Scientist: The target is an (S)-ureidoglycine aminohydrolase cupin domain-containing protein from Actinomycetes, possibly just one domain of it: MTGGARVRAEETERMVSGSFRPAEMALEPYPTDPGRLSHGAEINAAMLWHRDNGELGAVWEMTPGVLDDVDGDESFVILSGKARIDFPDGRVLDLGPSDAAVLSKGDPCRWTTLETVRKVVVFRLA

The starting design is a 63-residue minibinder: PPTELELARLKQRAGKLILQLRYLSREIRAAAERGDRAQVRYNSDHAEEATRSLIEALERIAQ

Predicted starting complex, target first:
Amino acid sequence: MTGGARVRAEETERMVSGSFRPAEMALEPYPTDPGRLSHGAEINAAMLWHRDNGELGAVWEMTPGVLDDVDGDESFVILSGKARIDFPDGRVLDLGPSDAAVLSKGDPCRWTTLETVRKVVVFRLA
Amino acid sequence: PPTELELARLKQRAGKLILQLRYLSREIRAAAERGDRAQVRYNSDHAEEATRSLIEALERIAQ
Repeated sequence: MTGGARVRAEETERMVSGSFRPAEMALEPYPTDPGRLSHGAEINAAMLWHRDNGELGAVWEMTPGVLDDVDGDESFVILSGKARIDFPDGRVLDLGPSDAAVLSKGDPCRWTTLETVRKVVVFRLA
Repeated sequence: PPTELELARLKQRAGKLILQLRYLSREIRAAAERGDRAQVRYNSDHAEEATRSLIEALERIAQ
């Protein structure tokens, strides 16, 4: 008779806990403005997770070459490969496996991949 | 109209939204195949929001 009286608000409207194998994942071409890429670079990516607060996680891969006008908040760890990041004020970051970095919006930079990079990155779309 | 830097940021945002939509499409299919209605709703709601955000970005890019 009153069987539906205890309808709950929501069961599971959030990301379920899990794990990933980013070093081995198949990736797809990442849409990138061709005016920002040079020296034959190709970028591939796959999303790993997303959360209601706008947090996103992805695997990102770039073959040797240059990506200009990198500008946005992100945090990442390098799984493999070799890259450098150049800032307008002359700072340089040299990155290899196990290195982690934070990039902040307002600090536009140039990313140079020297050996194909695969990284796990966390960012926000908001 | 957007400045050159603002245009670059909008294009980067649009690319991230497209990446998110590809992911959500696959997650919706997987959830539906296993009968997980809550996850279908969760990912569908996010796909609707990502679509709105992508439209807004594209409108700004076109100005």

How does it sit?

Colleague: Every structure and binding effect here is computed, not measured. On the binder's first helix, Leu19, Gln20 and Tyr23 gather around target Met47, Lys16 lies against target Phe123 and Leu125, and charged side chains pair with the target's Glu28, Asp33 and Asp71. The second helix meets target residues Thr12 to Met15, His50 and Asp52.

Scientist: Is binding up, down or flat after Arg9→Asp?

Colleague: Down, by prediction. Arg9, on the first helix, forms a salt bridge with target Asp71. Aspartate would put like charges together, a plausible cause, though the mutant has no reliable pose to inspect.

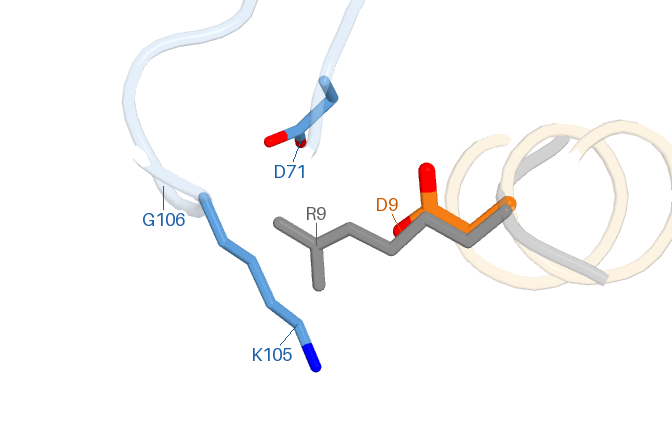
Arg9→Asp overlaid on the earlier pose near target Asp71, Lys105 and Gly106, with the old side chain gray, the new one orange and target residues blue. The close-ups each come from a single predicted structure, whose polar contacts are dashed; a bond that most other predictions lack is treated as absent in the text.

Scientist: Is Asn43→Tyr good or bad for binding?

Colleague: Bad, as modelled. Asn43, on the second helix, hydrogen-bonds to target His50. A bulky ring may not fit where the small amide does, but this mutant's placement is uncertain.

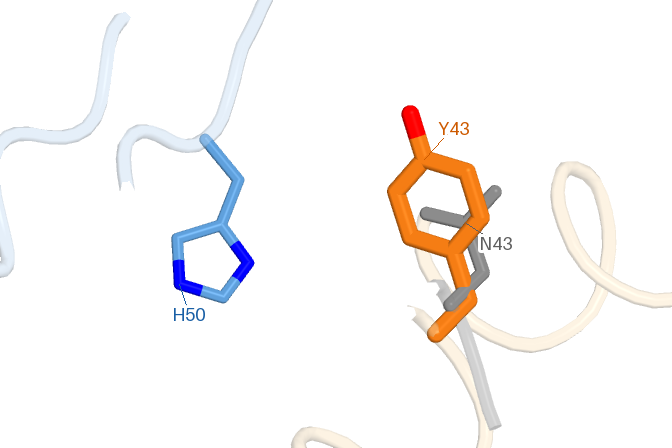
Asn43→Tyr beside target His50.

Scientist: Does Lys16→Phe/Tyr42→Gln give better affinity than the incumbent, our best design so far?

Colleague: No, poorer predicted affinity. The mutant gives up both the lysine against target Phe123 and Leu125 and the second-helix ring spanning target Glu13 to Met15, His50 and Asp52. No dependable pose emerges, and neither replacement can be blamed alone.

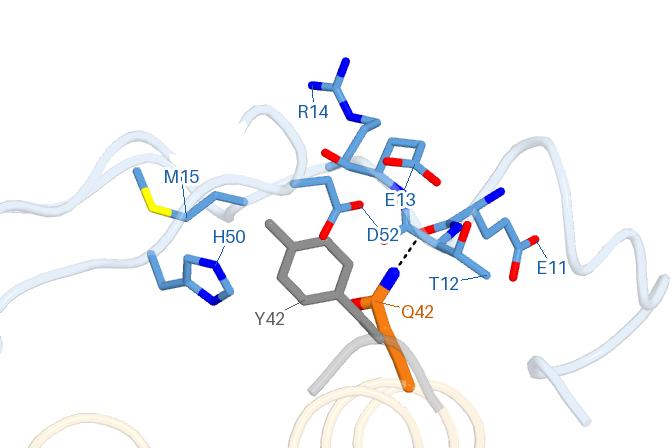
Tyr42→Gln among target Glu13, Arg14, Met15, His50 and Asp52.

Scientist: Does the Gln20→Tyr mutant lose affinity?

Colleague: No, it is predicted to gain a great deal, and becomes the incumbent. Gln20 touches target Met47 and Leu56. Tyrosine keeps those, reaches target Leu125 and His50, and hydrogen-bonds to that histidine. The ring probably fills a largely hydrophobic patch while its hydroxyl satisfies the polar edge.

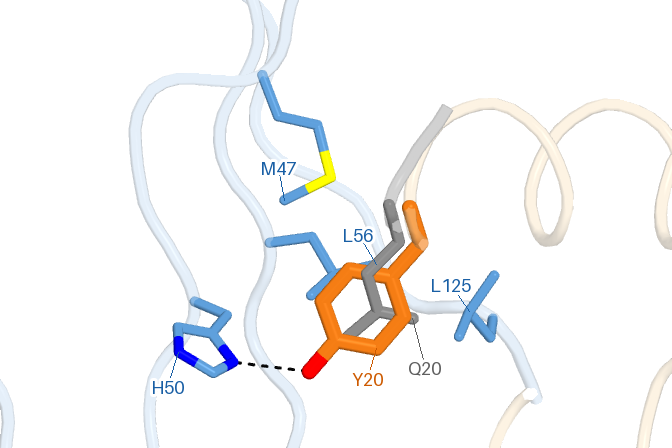
Gln20→Tyr with target Met47, His50, Leu56 and Leu125.

Scientist: Does Leu19→Tyr favour binding or disfavour it?

Colleague: It strongly disfavours it in the model. Leu19 nestles against target Tyr30, Ala45, Ala46 and Met47. Tyrosine adds a hydrogen bond to the Ala45 backbone but loses Ala46, and the binder shifts. The site seems too tight for the ring.

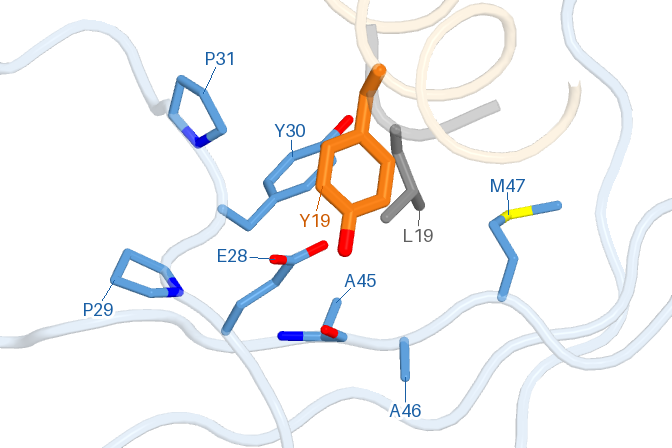
Leu19→Tyr near target Tyr30, Ala45, Ala46 and Met47.

Scientist: After Tyr42→Trp, is binding up, down or flat?

Colleague: Up, the prediction says, so this is carried forward. In the incumbent, Tyr42 engages only His50 and Asp52 of the target. Tryptophan keeps both, extends across target Glu13, Arg14 and Met15, and hydrogen-bonds to the Glu13 backbone. Binder Gln39 and Arg41 gain polar contacts with that loop too, suggesting the larger ring seats the second helix better.

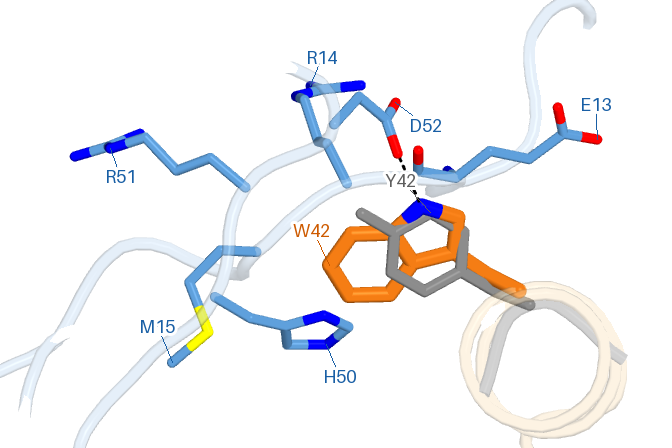
Tyr42→Trp with target Glu13 to Met15 and His50 to Asp52.

Scientist: Good or bad for binding: Ala57→Val?

Colleague: Neither, as computed. Neither side chain makes lasting contact with the target from this second-helix position, and alanine stays.

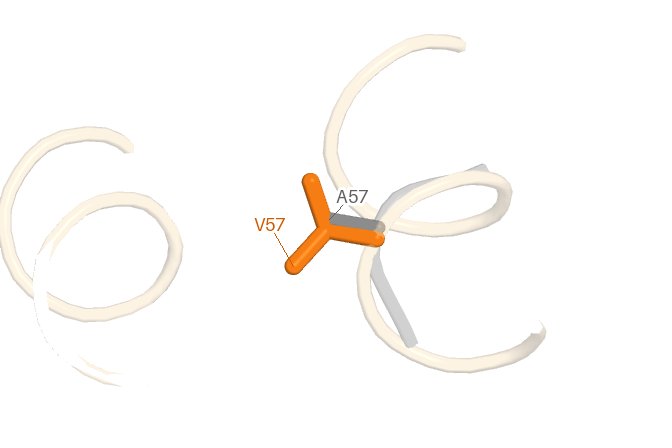
Ala57→Val, with no target residue near enough to draw.

Scientist: Does Lys11→Tyr/Leu24→Met improve on the incumbent's affinity?

Colleague: No, expected affinity is poorer. On the first helix, Lys11 only grazes target Asp33, and Leu24 target His50. Tyrosine now lies along target Thr32 to Pro34, and methionine against His50. However, binder Gln39 and Arg41 lose their polar links to target Thr12 through Arg14, which may outweigh the added packing.

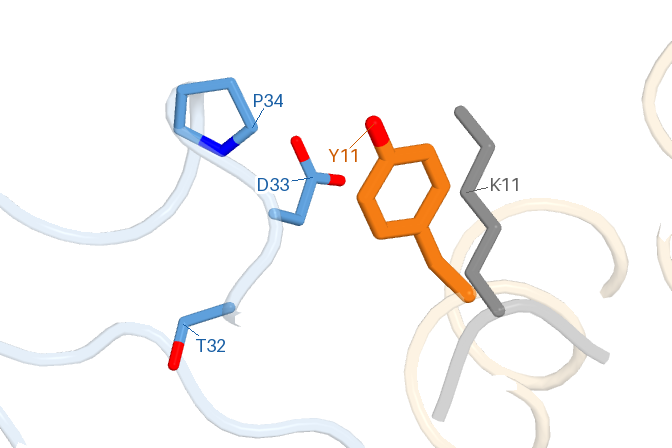
Lys11→Tyr beside target Thr32, Asp33 and Pro34.

Scientist: Does the Arg13→Tyr/Tyr23→Phe mutant lose affinity?

Colleague: No, it gains predicted affinity and takes over as incumbent. On the first helix, Arg13 hydrogen-bonds to the backbone of target Leu125, whereas Tyr13 rests against that residue. Binder Lys16 gains hydrogen bonds to the target backbone at Arg124 and Leu125. Phe23 covers target Met47 through His50 just as tyrosine does, so that packing needs no hydroxyl. Either replacement could be responsible.

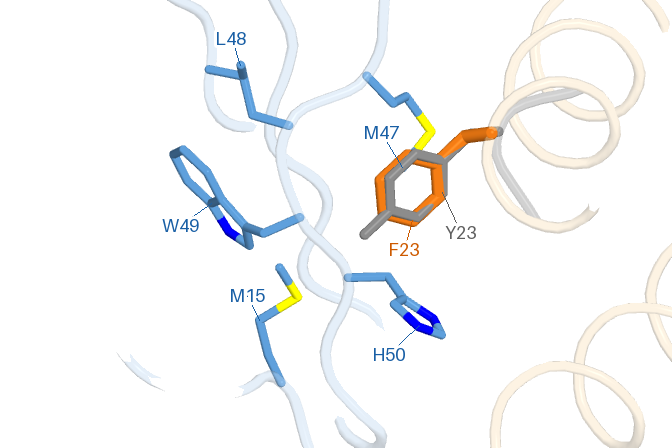
Tyr23→Phe with target Met15 and Met47 through His50.

Scientist: Does Tyr20→His favour or disfavour binding?

Colleague: It is predicted to disfavour it heavily. Histidine still touches target Met47, His50 and Leu125, but loses Leu56 and the hydrogen bond to His50. The shorter, more polar ring apparently cannot do both of tyrosine's jobs.

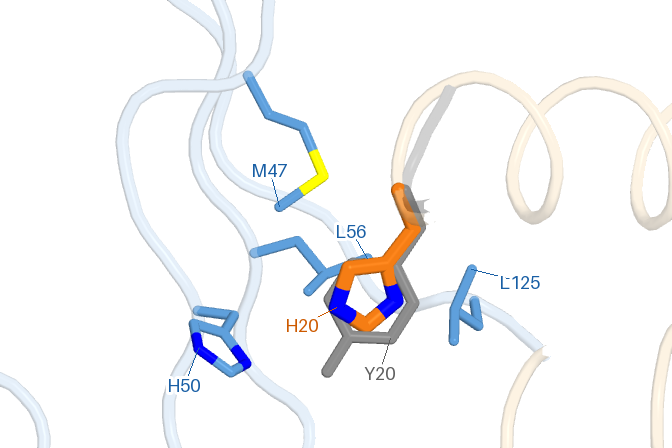
Tyr20→His among target Met47, His50, Leu56 and Leu125.

Scientist: Up, down or flat with Lys16→Leu/Phe23→Tyr?

Colleague: Modelled binding is far down, with no trustworthy pose. Leucine cannot reproduce Lys16's hydrogen bonds to target Arg124 and Leu125, and tyrosine returns a hydroxyl to the ring over target Met47 through His50. Both might contribute.

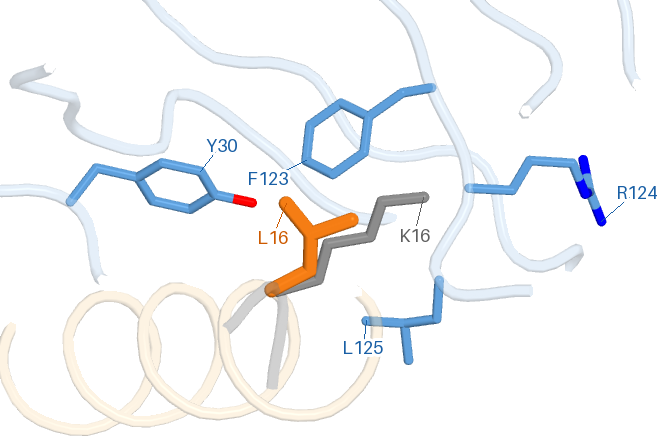
Lys16→Leu overlaid on the earlier pose near target Tyr30, Phe123, Arg124 and Leu125.

Scientist: Is Phe23→Trp good for binding, or bad?

Colleague: Neither, by prediction, so phenylalanine remains. Both rings cover target Met47, Leu48, Trp49 and His50. This surface seems to accept a larger aromatic without rewarding it.

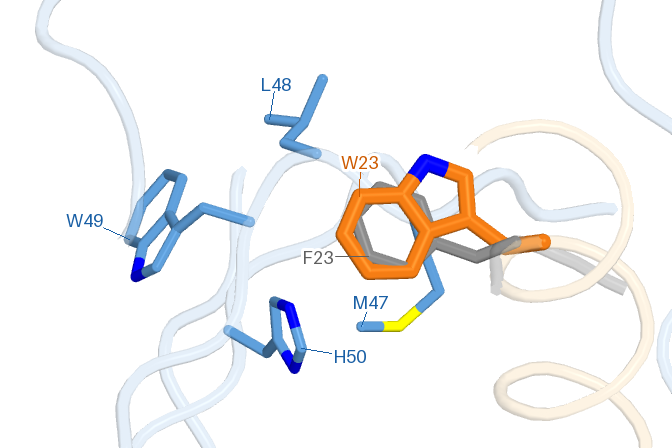
Phe23→Trp against target Met47, Leu48, Trp49 and His50.

Scientist: Does Leu19→Pro/Phe23→Ile give better affinity than the incumbent has?

Colleague: No, computed affinity is far poorer, and the binder cannot be placed with confidence. The original side chains together cover target Tyr30 and Ala45 through His50. Proline probably disrupts the first helix, since it lacks a backbone amide hydrogen, while isoleucine offers less surface than a ring.

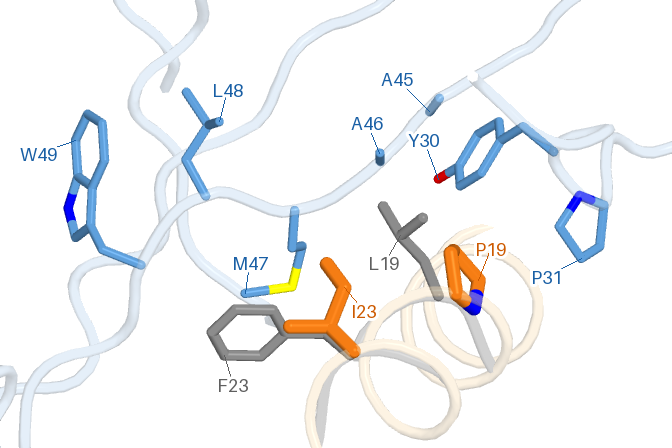
Leu19→Pro/Phe23→Ile overlaid on the earlier pose near target Tyr30, Pro31 and Ala45 through Trp49.

Scientist: Does the Leu24→Glu/His46→Ser mutant lose affinity?

Colleague: Yes, a large loss is predicted. His46, on the second helix, touches target His50 and hydrogen-bonds to target Asp52. Serine merely brushes target Arg6, and the binder moves. Binder position 24 only skims His50 before and after, so I suspect the missing histidine, though the new charge could matter too.

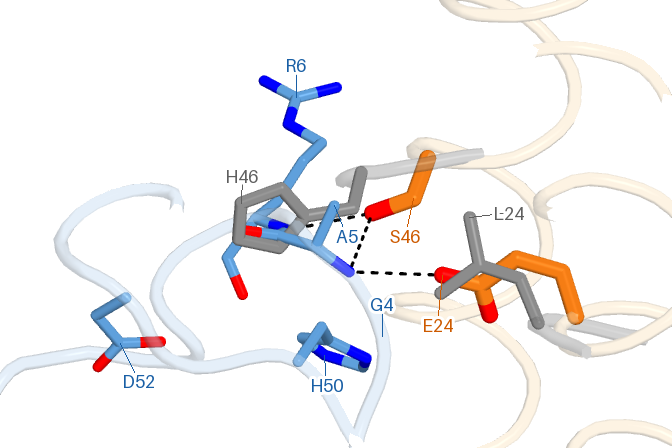
Leu24→Glu/His46→Ser with target Arg6, His50 and Asp52.

Scientist: Is binding favoured or disfavoured by Lys16→Arg?

Colleague: Neither, it seems from the model, and lysine stays. Arginine retains the contacts with target Phe123 and Leu125 and the bond to the Arg124 backbone, though not the bond to Leu125. Another long, positive side chain appears to serve about as well.

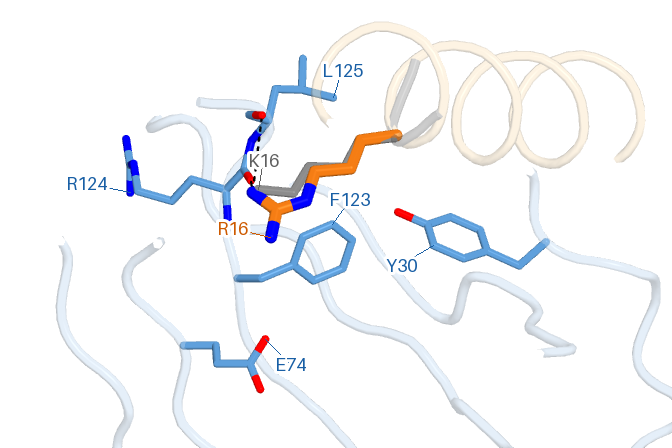
Lys16→Arg near target Phe123, Arg124 and Leu125.

Scientist: Does binding go up, go down or stay flat after Tyr13→Leu/Tyr20→Trp?

Colleague: It goes sharply down in the prediction. Leu13 still meets target Leu125. Trp20 keeps tyrosine's packing partners but lacks the hydrogen bond to target His50, and the pose changes. Extra bulk and the missing hydroxyl are plausible causes, although the leucine's share is unknown.

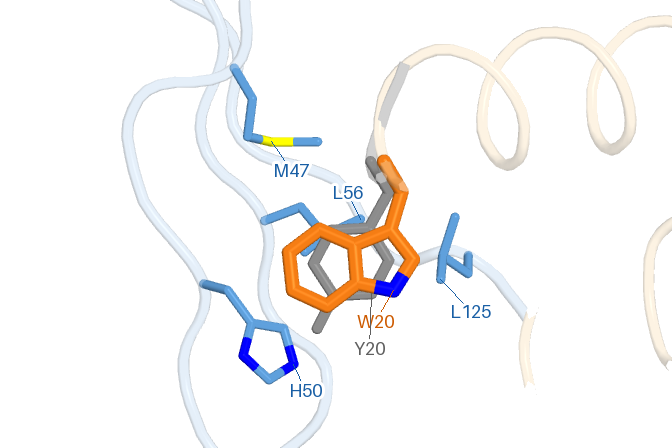
Tyr20→Trp among target Met47, His50, Leu56 and Leu125.

Scientist: Good or bad for binding: Gln39→Ser/Arg41→Glu?

Colleague: Bad, as computed. Gln39 hydrogen-bonds to the target backbone at Thr12 and Arg14, and Arg41 pairs with target Glu13. Serine just grazes target Arg8, while glutamate finds no steady partner and may be repelled by Glu13. Binder Trp42 also loses part of its hold on that loop.

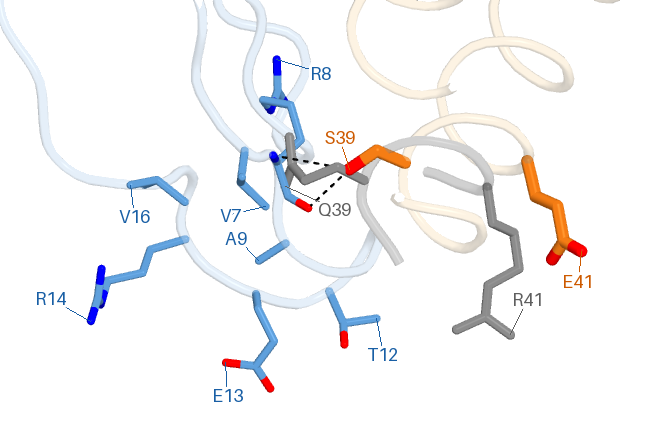
Gln39→Ser/Arg41→Glu near target Arg8, Thr12, Glu13 and Arg14.

Scientist: Does Tyr20→Phe/Phe23→Tyr beat the incumbent's affinity?

Colleague: No, predicted affinity is much poorer. Both rings keep their packing partners, but Phe20 cannot hydrogen-bond to target His50, and binder Lys16 loses its bonds to the target backbone. The pair simply moves a hydroxyl between rings, so its location seems to matter, though the two effects cannot be separated.

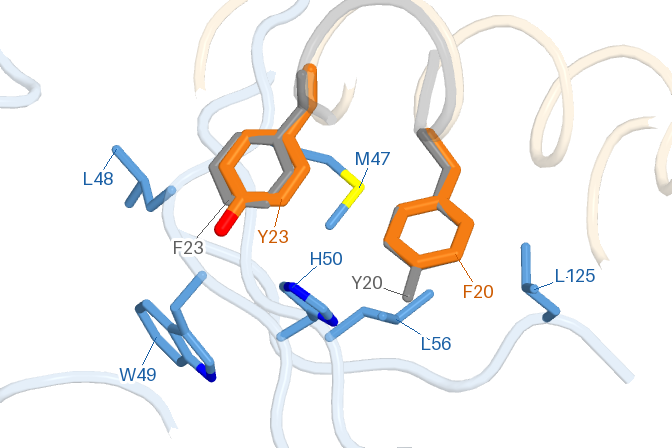
Tyr20→Phe/Phe23→Tyr with target Met47 through His50, Leu56 and Leu125.

Scientist: Which design is best overall?

Colleague: The one carrying Arg13→Tyr/Gln20→Tyr/Tyr23→Phe/Tyr42→Trp, which has a confidently modelled interface and is predicted to bind far better than the start: PPTELELARLKQYAGKLILYLRFLSREIRAAAERGDRAQVRWNSDHAEEATRSLIEALERIAQ

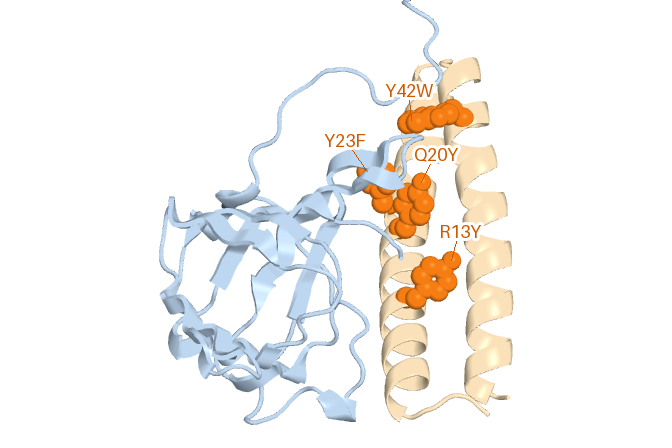
The final complex, with the target pale blue, the binder pale orange and side chains that differ from the start as orange spheres.

Scientist: So what does this target want from a binder?

Colleague: On the first helix, the predictions favour Tyr20, which combines packing around target Met47, Leu56 and Leu125 with a hydrogen bond to His50. Beside it they favour leucine at 19, phenylalanine or tryptophan at 23, and lysine or arginine at 16 to reach the target backbone. Tyr13 belongs to the best design, but its gain is seen only together with Phe23.

On the second helix, they favour a broad Trp42 linking the target's Glu13 loop to His50 and Asp52. Binder Gln39 and Arg41 appear to support it at the loop, and Asn43 and His46 on the other side.

They argue against an acid at binder position 9, tyrosine at 19 or 43, and histidine at 20. From paired replacements, they also caution against other rings at 20, hydrophobic residues at 16, proline within the first helix, and stripping the second helix of its polar contacts. Added contact at one spot is not enough: here it can come with a shifted pose or lost bonds elsewhere, and with weaker predicted binding.